Nanobody substitutions at a helical site on acylphosphatase

A lone tryptophan sits among the leucines, threonines and charged side chains of a mostly helical patch on acylphosphatase from Drosophilinae flies, the target of the nanobodies compared here. Every structure and outcome below is computed, so the rankings reflect predicted interfaces and not measured affinities.

Target sequence: MATVHSCEFEVFGKVQGVYFRRHAEMKAKTLGLRGWCMNTADGTVKGYIEGPRTELNLMKEWLRTTGSPASNIVKAEFSEDQEKREYGFKNFHIRPDEPKAKNRRPPNKQNRFGKYESNP

Starting nanobody: EVQLVESGGGLVQPGGSLRLSCAASGFTYRILSMAWYRQAPGKGRELVAGIDNDGFTFYADSVKGRFTISRDNAKNTLYLQMNSLRPEDTAVYYCAARVLTSGYGTMEKHWGQGTLVTVSS

Predicted starting complex, target first:
């Protein structure tokens, strides 16, 4: 009876611009975990991990205590673990950065150049 | 075939100590992680502690500060040092390993037979 365990996480501290997401990706893949992580507009790293129970808990502890060599983790927060019958992801990947609050809706690329959208 | 053989269980009084051992053999590629689980009467199997190939460890909150997981890579032996034992630690303790059986990424979970730890006055 194989079950998939999962949780969401957010890591606080000096965790952006220090290769945190790349090291998290490497650690997750080595442990056989799937999911994603991303830089937030608030200077944290958030994400989602899923996999076998032992490896999930090893990853959570790594996120809480270790991180990348240049990082300085103040704390990590985790959602309550969820059990699932199957994986939601095929791998672990880094998502694009979350836009900053006042740029959360970046201008349409065509906007500045006299284009709102194509003159279709 | 992967074999995991536990030893070191027994009867101990509250506050006492035990050291569990788990000898691993027969793996064909590599071990990804090892762990101790326990199962008390009438309860589900609970993860106690885990260790990966880099020596990084995890502990359940209920055992932090009292139990220490370690691994002797030269002997392929996993240990659980259990100190300050309490009656609620009474359980059958199982060694588990997750192994990669080939370069194709096939992962298998293997269990030992279990060793009984009884903490009682």
């Amino acid at each position: 009876m194989a079950t998939v365990h999962s949780c969401e996480f957010e890591v606080f501290g000096k965790v952006q611009g220090v290769y945190f997401r790349r090291h998290a990706e490497m650690k997750a893949k080595t442990l056989g975990l799937r999911g994603w992580c991303m830089n937030t507009a608030d200077g944290t790293v958030k994400g989602y991990i899923e996999g076998p129970r032992t490896e999930l808990n090893l990853m959570k502890e790594w996120l809480r205590t270790t991180g990348s060599p240049a990082s300085n983790i103040v704390k990590a927060e985790f959602s309550e673990d969820q059990e699932k019958r199957e994986y939601g992801f095929k791998n672990f990947h880094i998502r694009p950065d979350e836009p900053k609050a006042k740029n959360r809706r970046p201008p349409n690329k065509q906007n500045r150049f006299g284009k709102y959208e194509s003159n279709p | 075939e992967v074999q995991l053989v536990e030893s070191g269980g027994g009867l101990v009084q509250p506050g006492g100590s035990l050291r569990l051992s788990c000898a691993a053999s027969g793996f064909t590629y590599r071990i990804l992680s090892m762990a101790w689980y326990r199962q008390a009467p009438g309860k589900g199997r609970e993860l106690v502690a885990g260790i990966d190939n880099d020596g990084f460890t995890f502990y359940a909150d209920s055992v932090k500060g009292r139990f220490t997981i370690s691994r002797d890579n030269a002997k392929n032996t996993l240990y659980l040092q259990m100190n300050s034992l309490r009656p609620e630690d009474t359980a059958v303790y199982y060694c588990a390993a997750r192994v990669l059986t080939s370069g194709y990424g096939t992962m298998e979970k293997h269990w030992g037979q279990g060793t009984l730890v009884t903490v009682s006055s």

Residues are numbered sequentially along each chain, not by an antibody scheme. In the starting model, binder Ser33 and Arg98 meet target Glu55, binder Asp52 pairs with target Lys27, and binder Phe56 and Phe58 lie against target Leu58 and its neighbours. The binder's framework also takes part, with Tyr37, Arg45 and Leu47 covering target Arg53, Thr54 and Asn57. Each mutant is compared with the parent, meaning the best design so far.

1. What does F58Y do in CDR2? Computed binding goes down sharply. The parent's Phe58 rests against target Asn57 and Leu58, whereas the mutant cannot be placed on the target with confidence. Tyrosine adds only a hydroxyl, which suggests that the ring's tip has little room or no partner for a polar group.

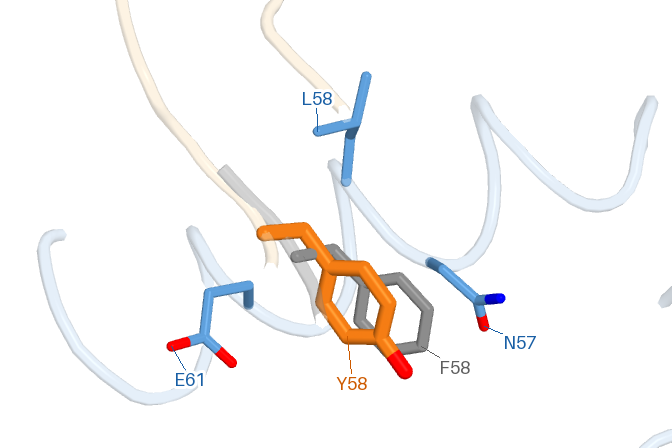
F58Y beside target Asn57, Leu58 and Glu61, with the old side chain gray, the new one orange and target residues blue. Here and below, any dashes link polar atoms that lie close in one sampled model; only those that persist from model to model count as bonds in the text.

2. How does T57A/R98K, spanning CDR2 and CDR3, compare with the parent? It sends computed binding far down, and no reliable pose emerges. Binder Thr57 only grazes target Leu58 and Glu61, while binder Arg98 lies against target Pro52 and forms a salt bridge with Glu55. Lysine keeps the charge but lacks arginine's flat, multiply hydrogen-bonding tip. That may matter, although this pair alone cannot separate the two substitutions.

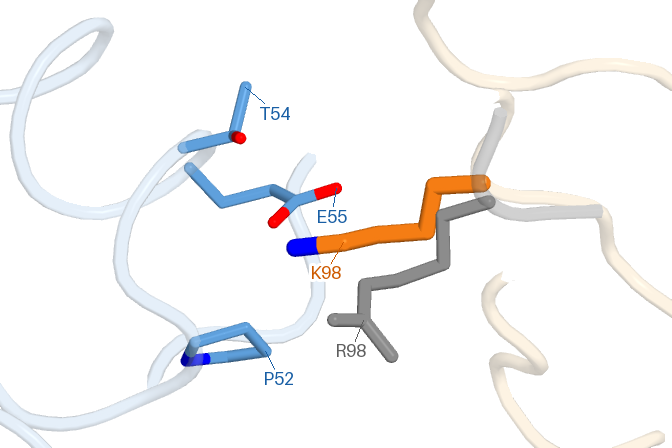
R98K laid onto the parent's pose, with target Pro52, Thr54 and Glu55.

3. What follows from F56S in CDR2? Computed binding goes down a long way. Binder Phe56 covers target Leu58, Glu61 and Trp62, and the serine mutant has no dependable placement. Serine probably gives up the ring's packing while offering nothing in exchange.

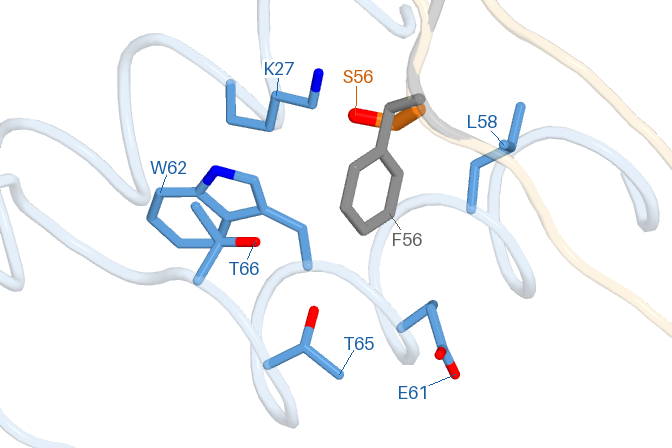
F56S on the parent's pose, with target Lys27, Leu58, Glu61 and Trp62.

4. Does D52E in CDR2 change the prediction? Yes, computed binding goes down steeply. Binder Asp52 makes a salt bridge with target Lys27, yet glutamate, with the same charge, yields no trustworthy complex. Its extra methylene may carry the carboxylate out of position or crowd the interface.

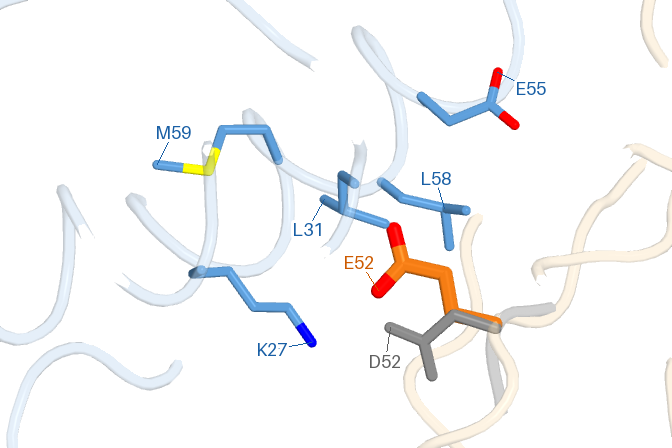
D52E on the parent's pose, with target Lys27, Leu31, Glu55 and Leu58.

5. What is the effect of A35L in CDR1? Computed binding goes down by a wide margin. The methyl of binder Ala35 sits against target Thr54, and with leucine the docking becomes uncertain. A larger hydrophobic group helps only where there is space to fill, and here there seems to be little.

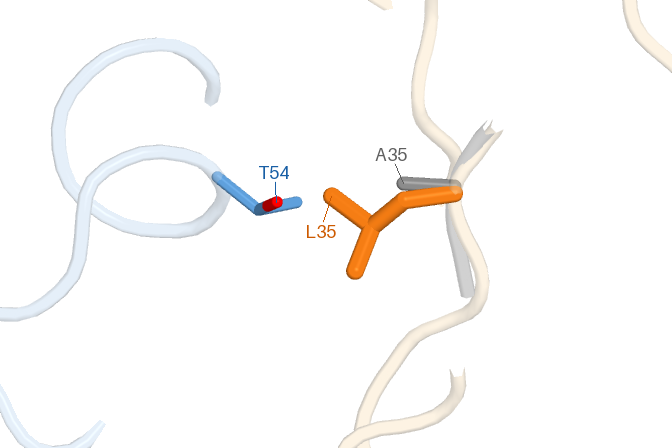
A35L on the parent's pose, with target Thr54.

6. How does M34T in CDR1 fare? It takes computed binding far down, leaving no convincing pose. Binder Met34 hardly reaches target Thr54, so the contacts do not explain the loss. This position usually points into a nanobody's core, and threonine might disturb the support for the loop.

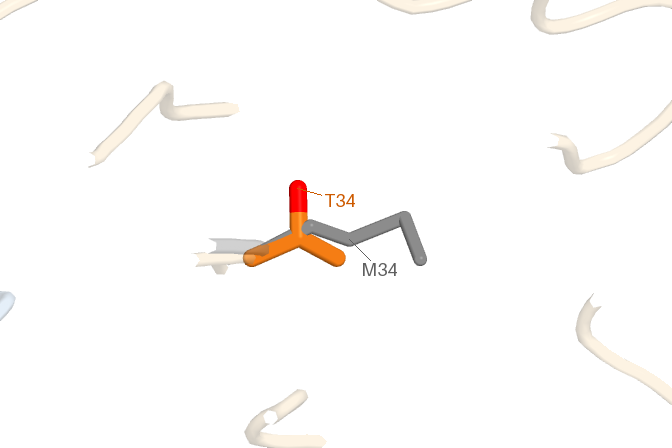
M34T, with no target residue close enough to be drawn.

7. What happens with S33H in CDR1? Computed binding goes down heavily. The parent's Ser33 hydrogen-bonds to target Glu55, but the mutant finds no reliable fit. Histidine can also donate a hydrogen bond, so the likely trouble is the size and geometry of its ring.

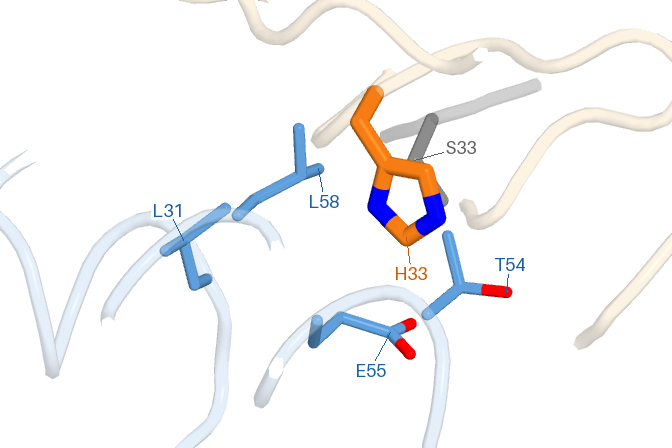
S33H with target Leu31, Thr54, Glu55 and Leu58.

8. Where does S33F/F58I, in CDR1 and CDR2, leave the design? Its computed binding goes far down, and its placement is unresolved. Phenylalanine at binder position 33 cannot hydrogen-bond to target Glu55, and isoleucine at 58 replaces the flat ring that lay on target Asn57 and Leu58. Either substitution, or both, could be responsible.

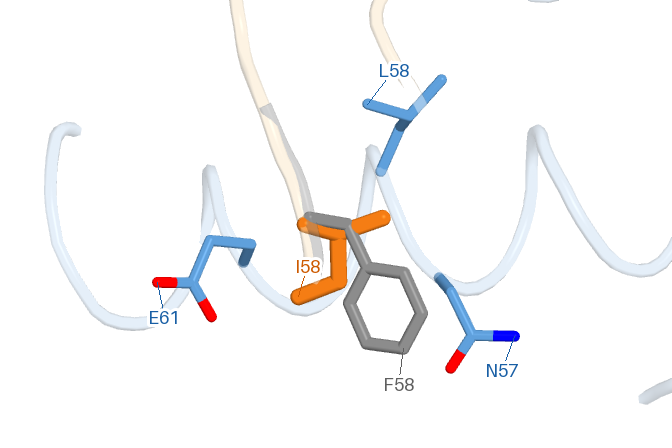
F58I on the parent's pose, with target Asn57, Leu58 and Glu61.

9. What comes of R98D in CDR3? Computed binding goes down drastically, with no credible complex. Binder Arg98 reaches target Pro52 and pairs with Glu55. Aspartate is much shorter and reverses the charge, so it probably sacrifices the packing and turns attraction into repulsion.

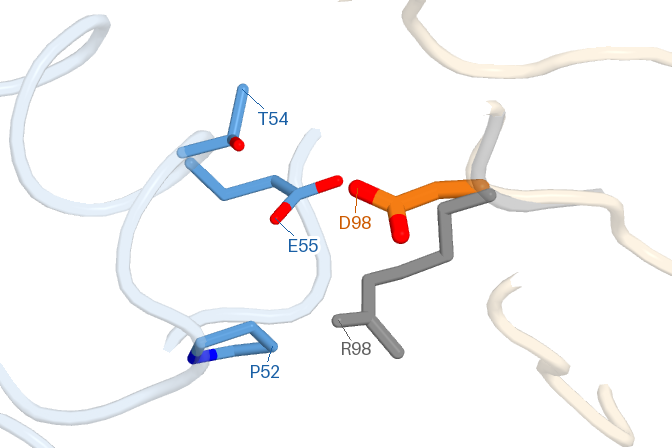
R98D on the parent's pose, with target Pro52, Thr54 and Glu55.

10. What does F56D do in CDR2? Computed binding goes up, and this mutant becomes the parent. The ring's contacts with target Leu58, Glu61 and Trp62 give way to a salt bridge between binder Asp56 and target Lys27. Binder Asp52 also gains packing against target Leu31, as does binder Arg98 against target Glu55. Unlike serine, aspartate appears to repay the loss of the ring by reaching a nearby positive charge.

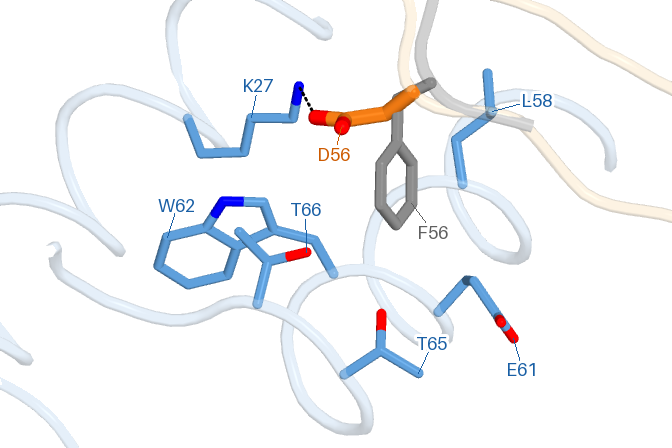
F56D with target Lys27, Leu58, Glu61 and Trp62.

11. How does K109S in CDR3 compare? It moves computed binding up and is carried forward alongside F56D. Neither lysine nor serine keeps a consistent contact with the target, so the interface offers no direct explanation. An effect on loop shape or overall charge is possible.

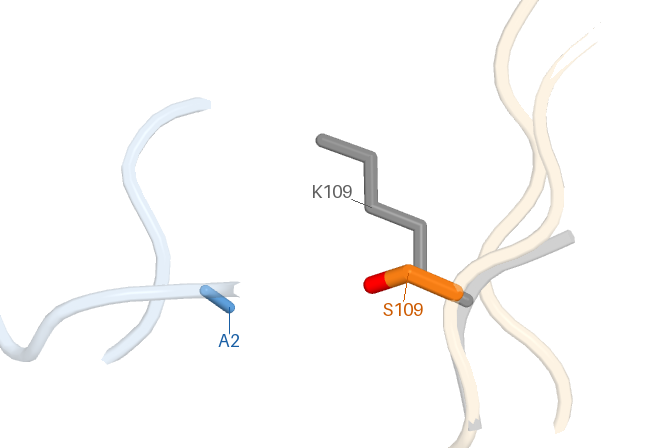
K109S with target Ala2.

12. What follows from S33G in CDR1? Computed binding goes down sharply, and the pose is no longer dependable. Glycine removes the hydroxyl that bonds to target Glu55 and makes the backbone more flexible. Being small is evidently not enough at this position.

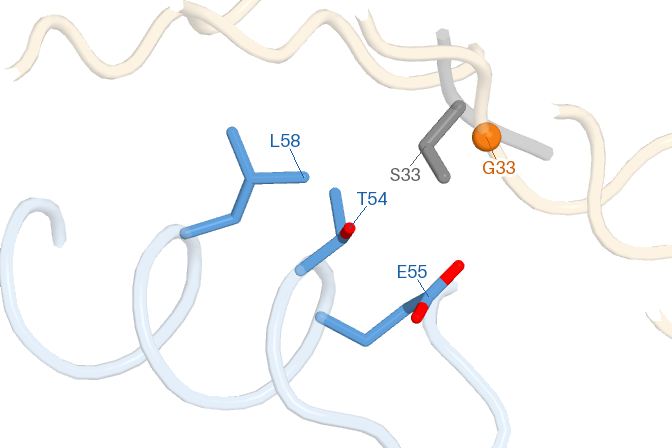
S33G with target Thr54, Glu55 and Leu58.

13. Does S33K/F58Y, in CDR1 and CDR2, alter the result? It drives computed binding far down, with no secure placement. Lysine could in principle pair with target Glu55, but may be too long for the space that binder Ser33 occupies. F58Y, at the contact with target Asn57 and Leu58, was already damaging alone in an earlier parent, so the lysine's own effect is unknown.

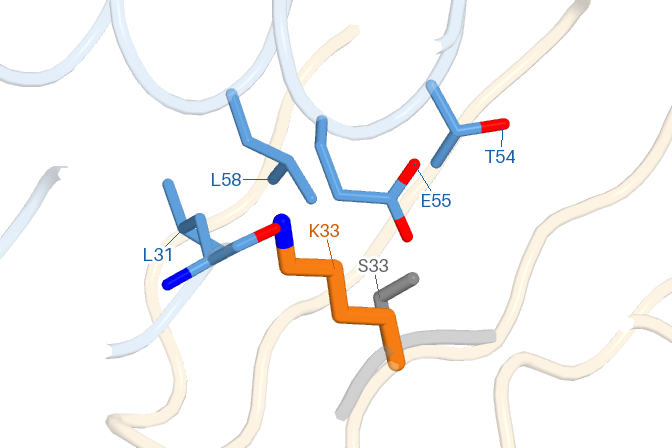
S33K on the parent's pose, with target Leu31, Thr54, Glu55 and Leu58.

14. What is the effect of D52W in CDR2? Computed binding goes down greatly. In this parent, Asp52 both pairs with target Lys27 and leans on Leu31, while the mutant gives no reliable model of the complex. Tryptophan removes the charge and adds bulk. Taken with D52E, this suggests a position suited to a short acid.

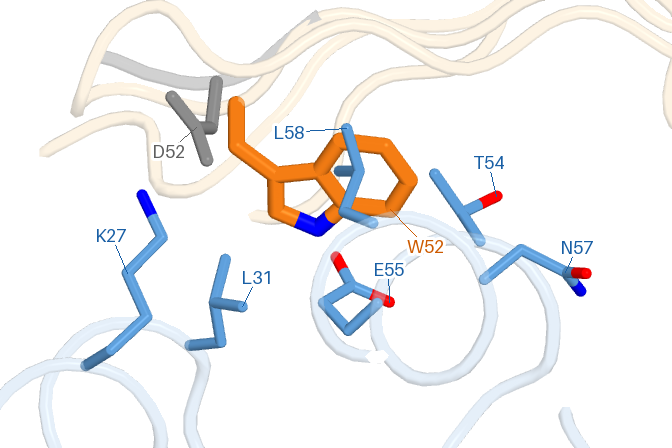
D52W on the parent's pose, with target Lys27, Leu31, Glu55 and Leu58.

15. How does L32Q/R98L, in CDR1 and CDR3, fare? Computed binding goes down a long way, and the docking is uncertain. Binder Leu32 only brushes target Thr30, whereas binder Arg98 packs against target Pro52 and Glu55 and forms a salt bridge with the latter. Losing that charge pair is the likelier cause, though neither substitution is tested alone.

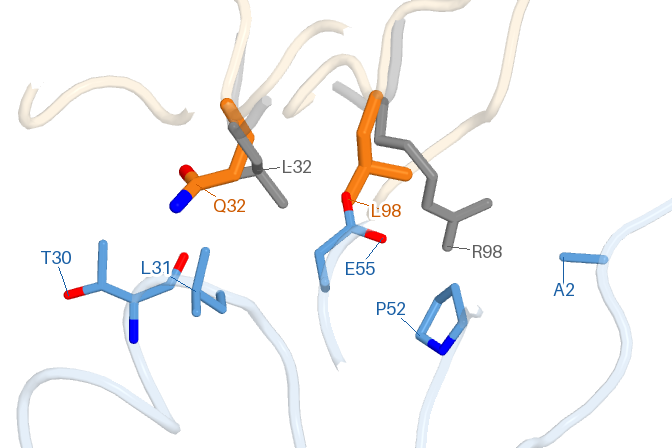
L32Q/R98L on the parent's pose, with target Thr30, Leu31, Pro52 and Glu55.

16. What happens with S33T/D56F, in CDR1 and CDR2? Computed binding goes up, making this the new parent, with K109S retained. Binder Thr33 keeps the hydrogen bond to target Glu55 and adds packing against Glu55 and Leu58. The restored Phe56 trades the salt bridge with target Lys27 for contact with Leu58, Glu61 and Trp62, and binder Phe58 now reaches target Glu61. Meanwhile binder Asp52 loses its packing against target Leu31, and binder Asp54 loses a salt bridge with target Lys27. Threonine's extra methyl plausibly fills a small gap while sparing the hydroxyl, but the gain belongs to the pair.

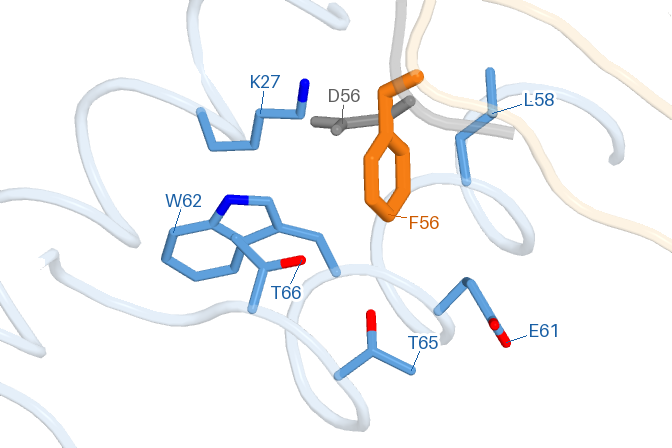
D56F with target Lys27, Leu58, Glu61 and Trp62.

17. What comes of T33H in CDR1? It brings computed binding steeply down, without a trustworthy pose. Binder Thr33 both bonds to target Glu55 and nestles against Leu58. As with S33H, the ring seems unable to reproduce the fit of a compact hydroxyl side chain.

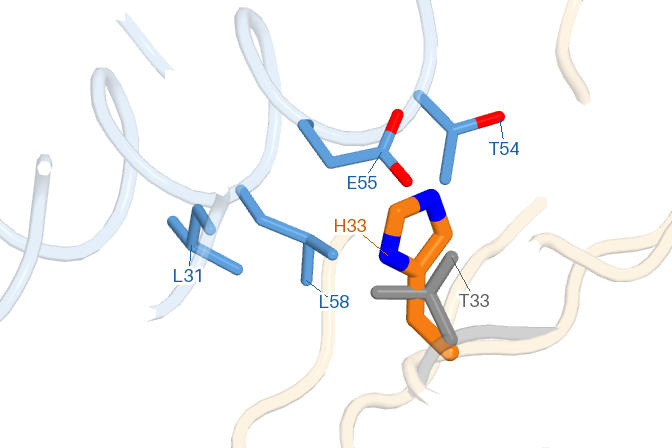
T33H on the parent's pose, with target Leu31, Thr54, Glu55 and Leu58.

18. What does T57A do in CDR2? Computed binding stays about level, and the parent is kept. Threonine and alanine alike only skim target Leu58 and Glu61. This points to R98K as the source of the loss in the second mutant, with the caution that the parents differ.

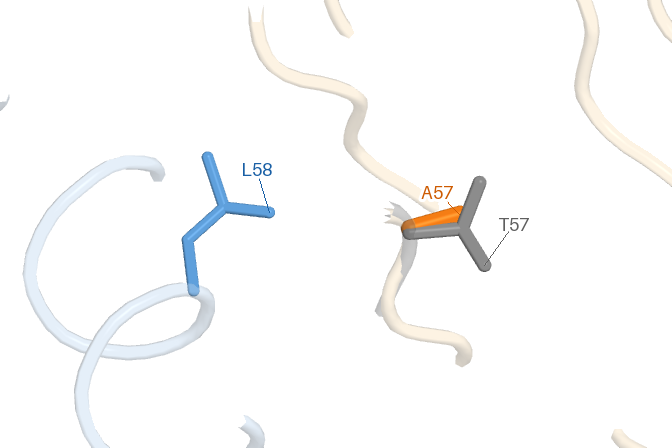
T57A with target Leu58.

The best design overall is the sixteenth mutant, whose computed binding is far above that of the start. It carries S33T/K109S, position 56 having returned to phenylalanine. Its interface is confidently predicted and also includes binder Met107 against target Gly32.

Final nanobody: EVQLVESGGGLVQPGGSLRLSCAASGFTYRILTMAWYRQAPGKGRELVAGIDNDGFTFYADSVKGRFTISRDNAKNTLYLQMNSLRPEDTAVYYCAARVLTSGYGTMESHWGQGTLVTVSS

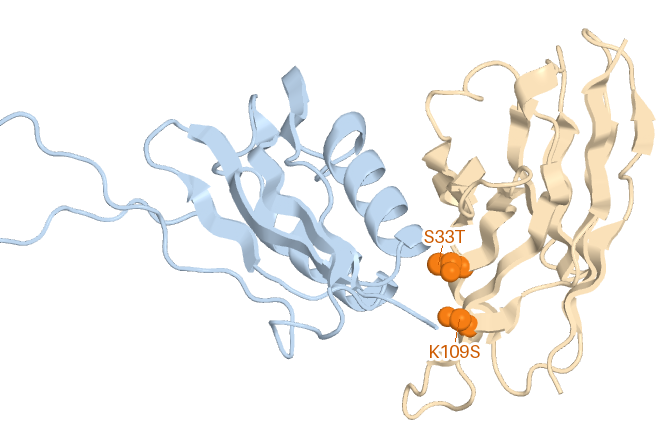
The whole final complex, with the target pale blue, the binder pale orange and the side chains that differ from the start as orange spheres.

The predictions favor a binder that holds target Glu55 with two residues: arginine at position 98 and a small hydroxyl side chain at 33, threonine in the best design. They favor aspartate at binder position 52 for target Lys27, phenylalanine at 58 for target Asn57 and Leu58, and a small residue at 35 facing target Thr54. Binder position 56 has two workable options, a phenylalanine that packs toward target Trp62 or an aspartate that pairs with target Lys27. Serine is preferred to lysine at 109, for reasons the contacts do not reveal.

On the binder, the predictions argue against bulk at 33, 35 and 52, glycine at 33, threonine at 34, serine at 56, tyrosine at 58 and an acid at 98. Even a conservative substitution deserves care, because one added hydroxyl or methylene can send computed binding far down.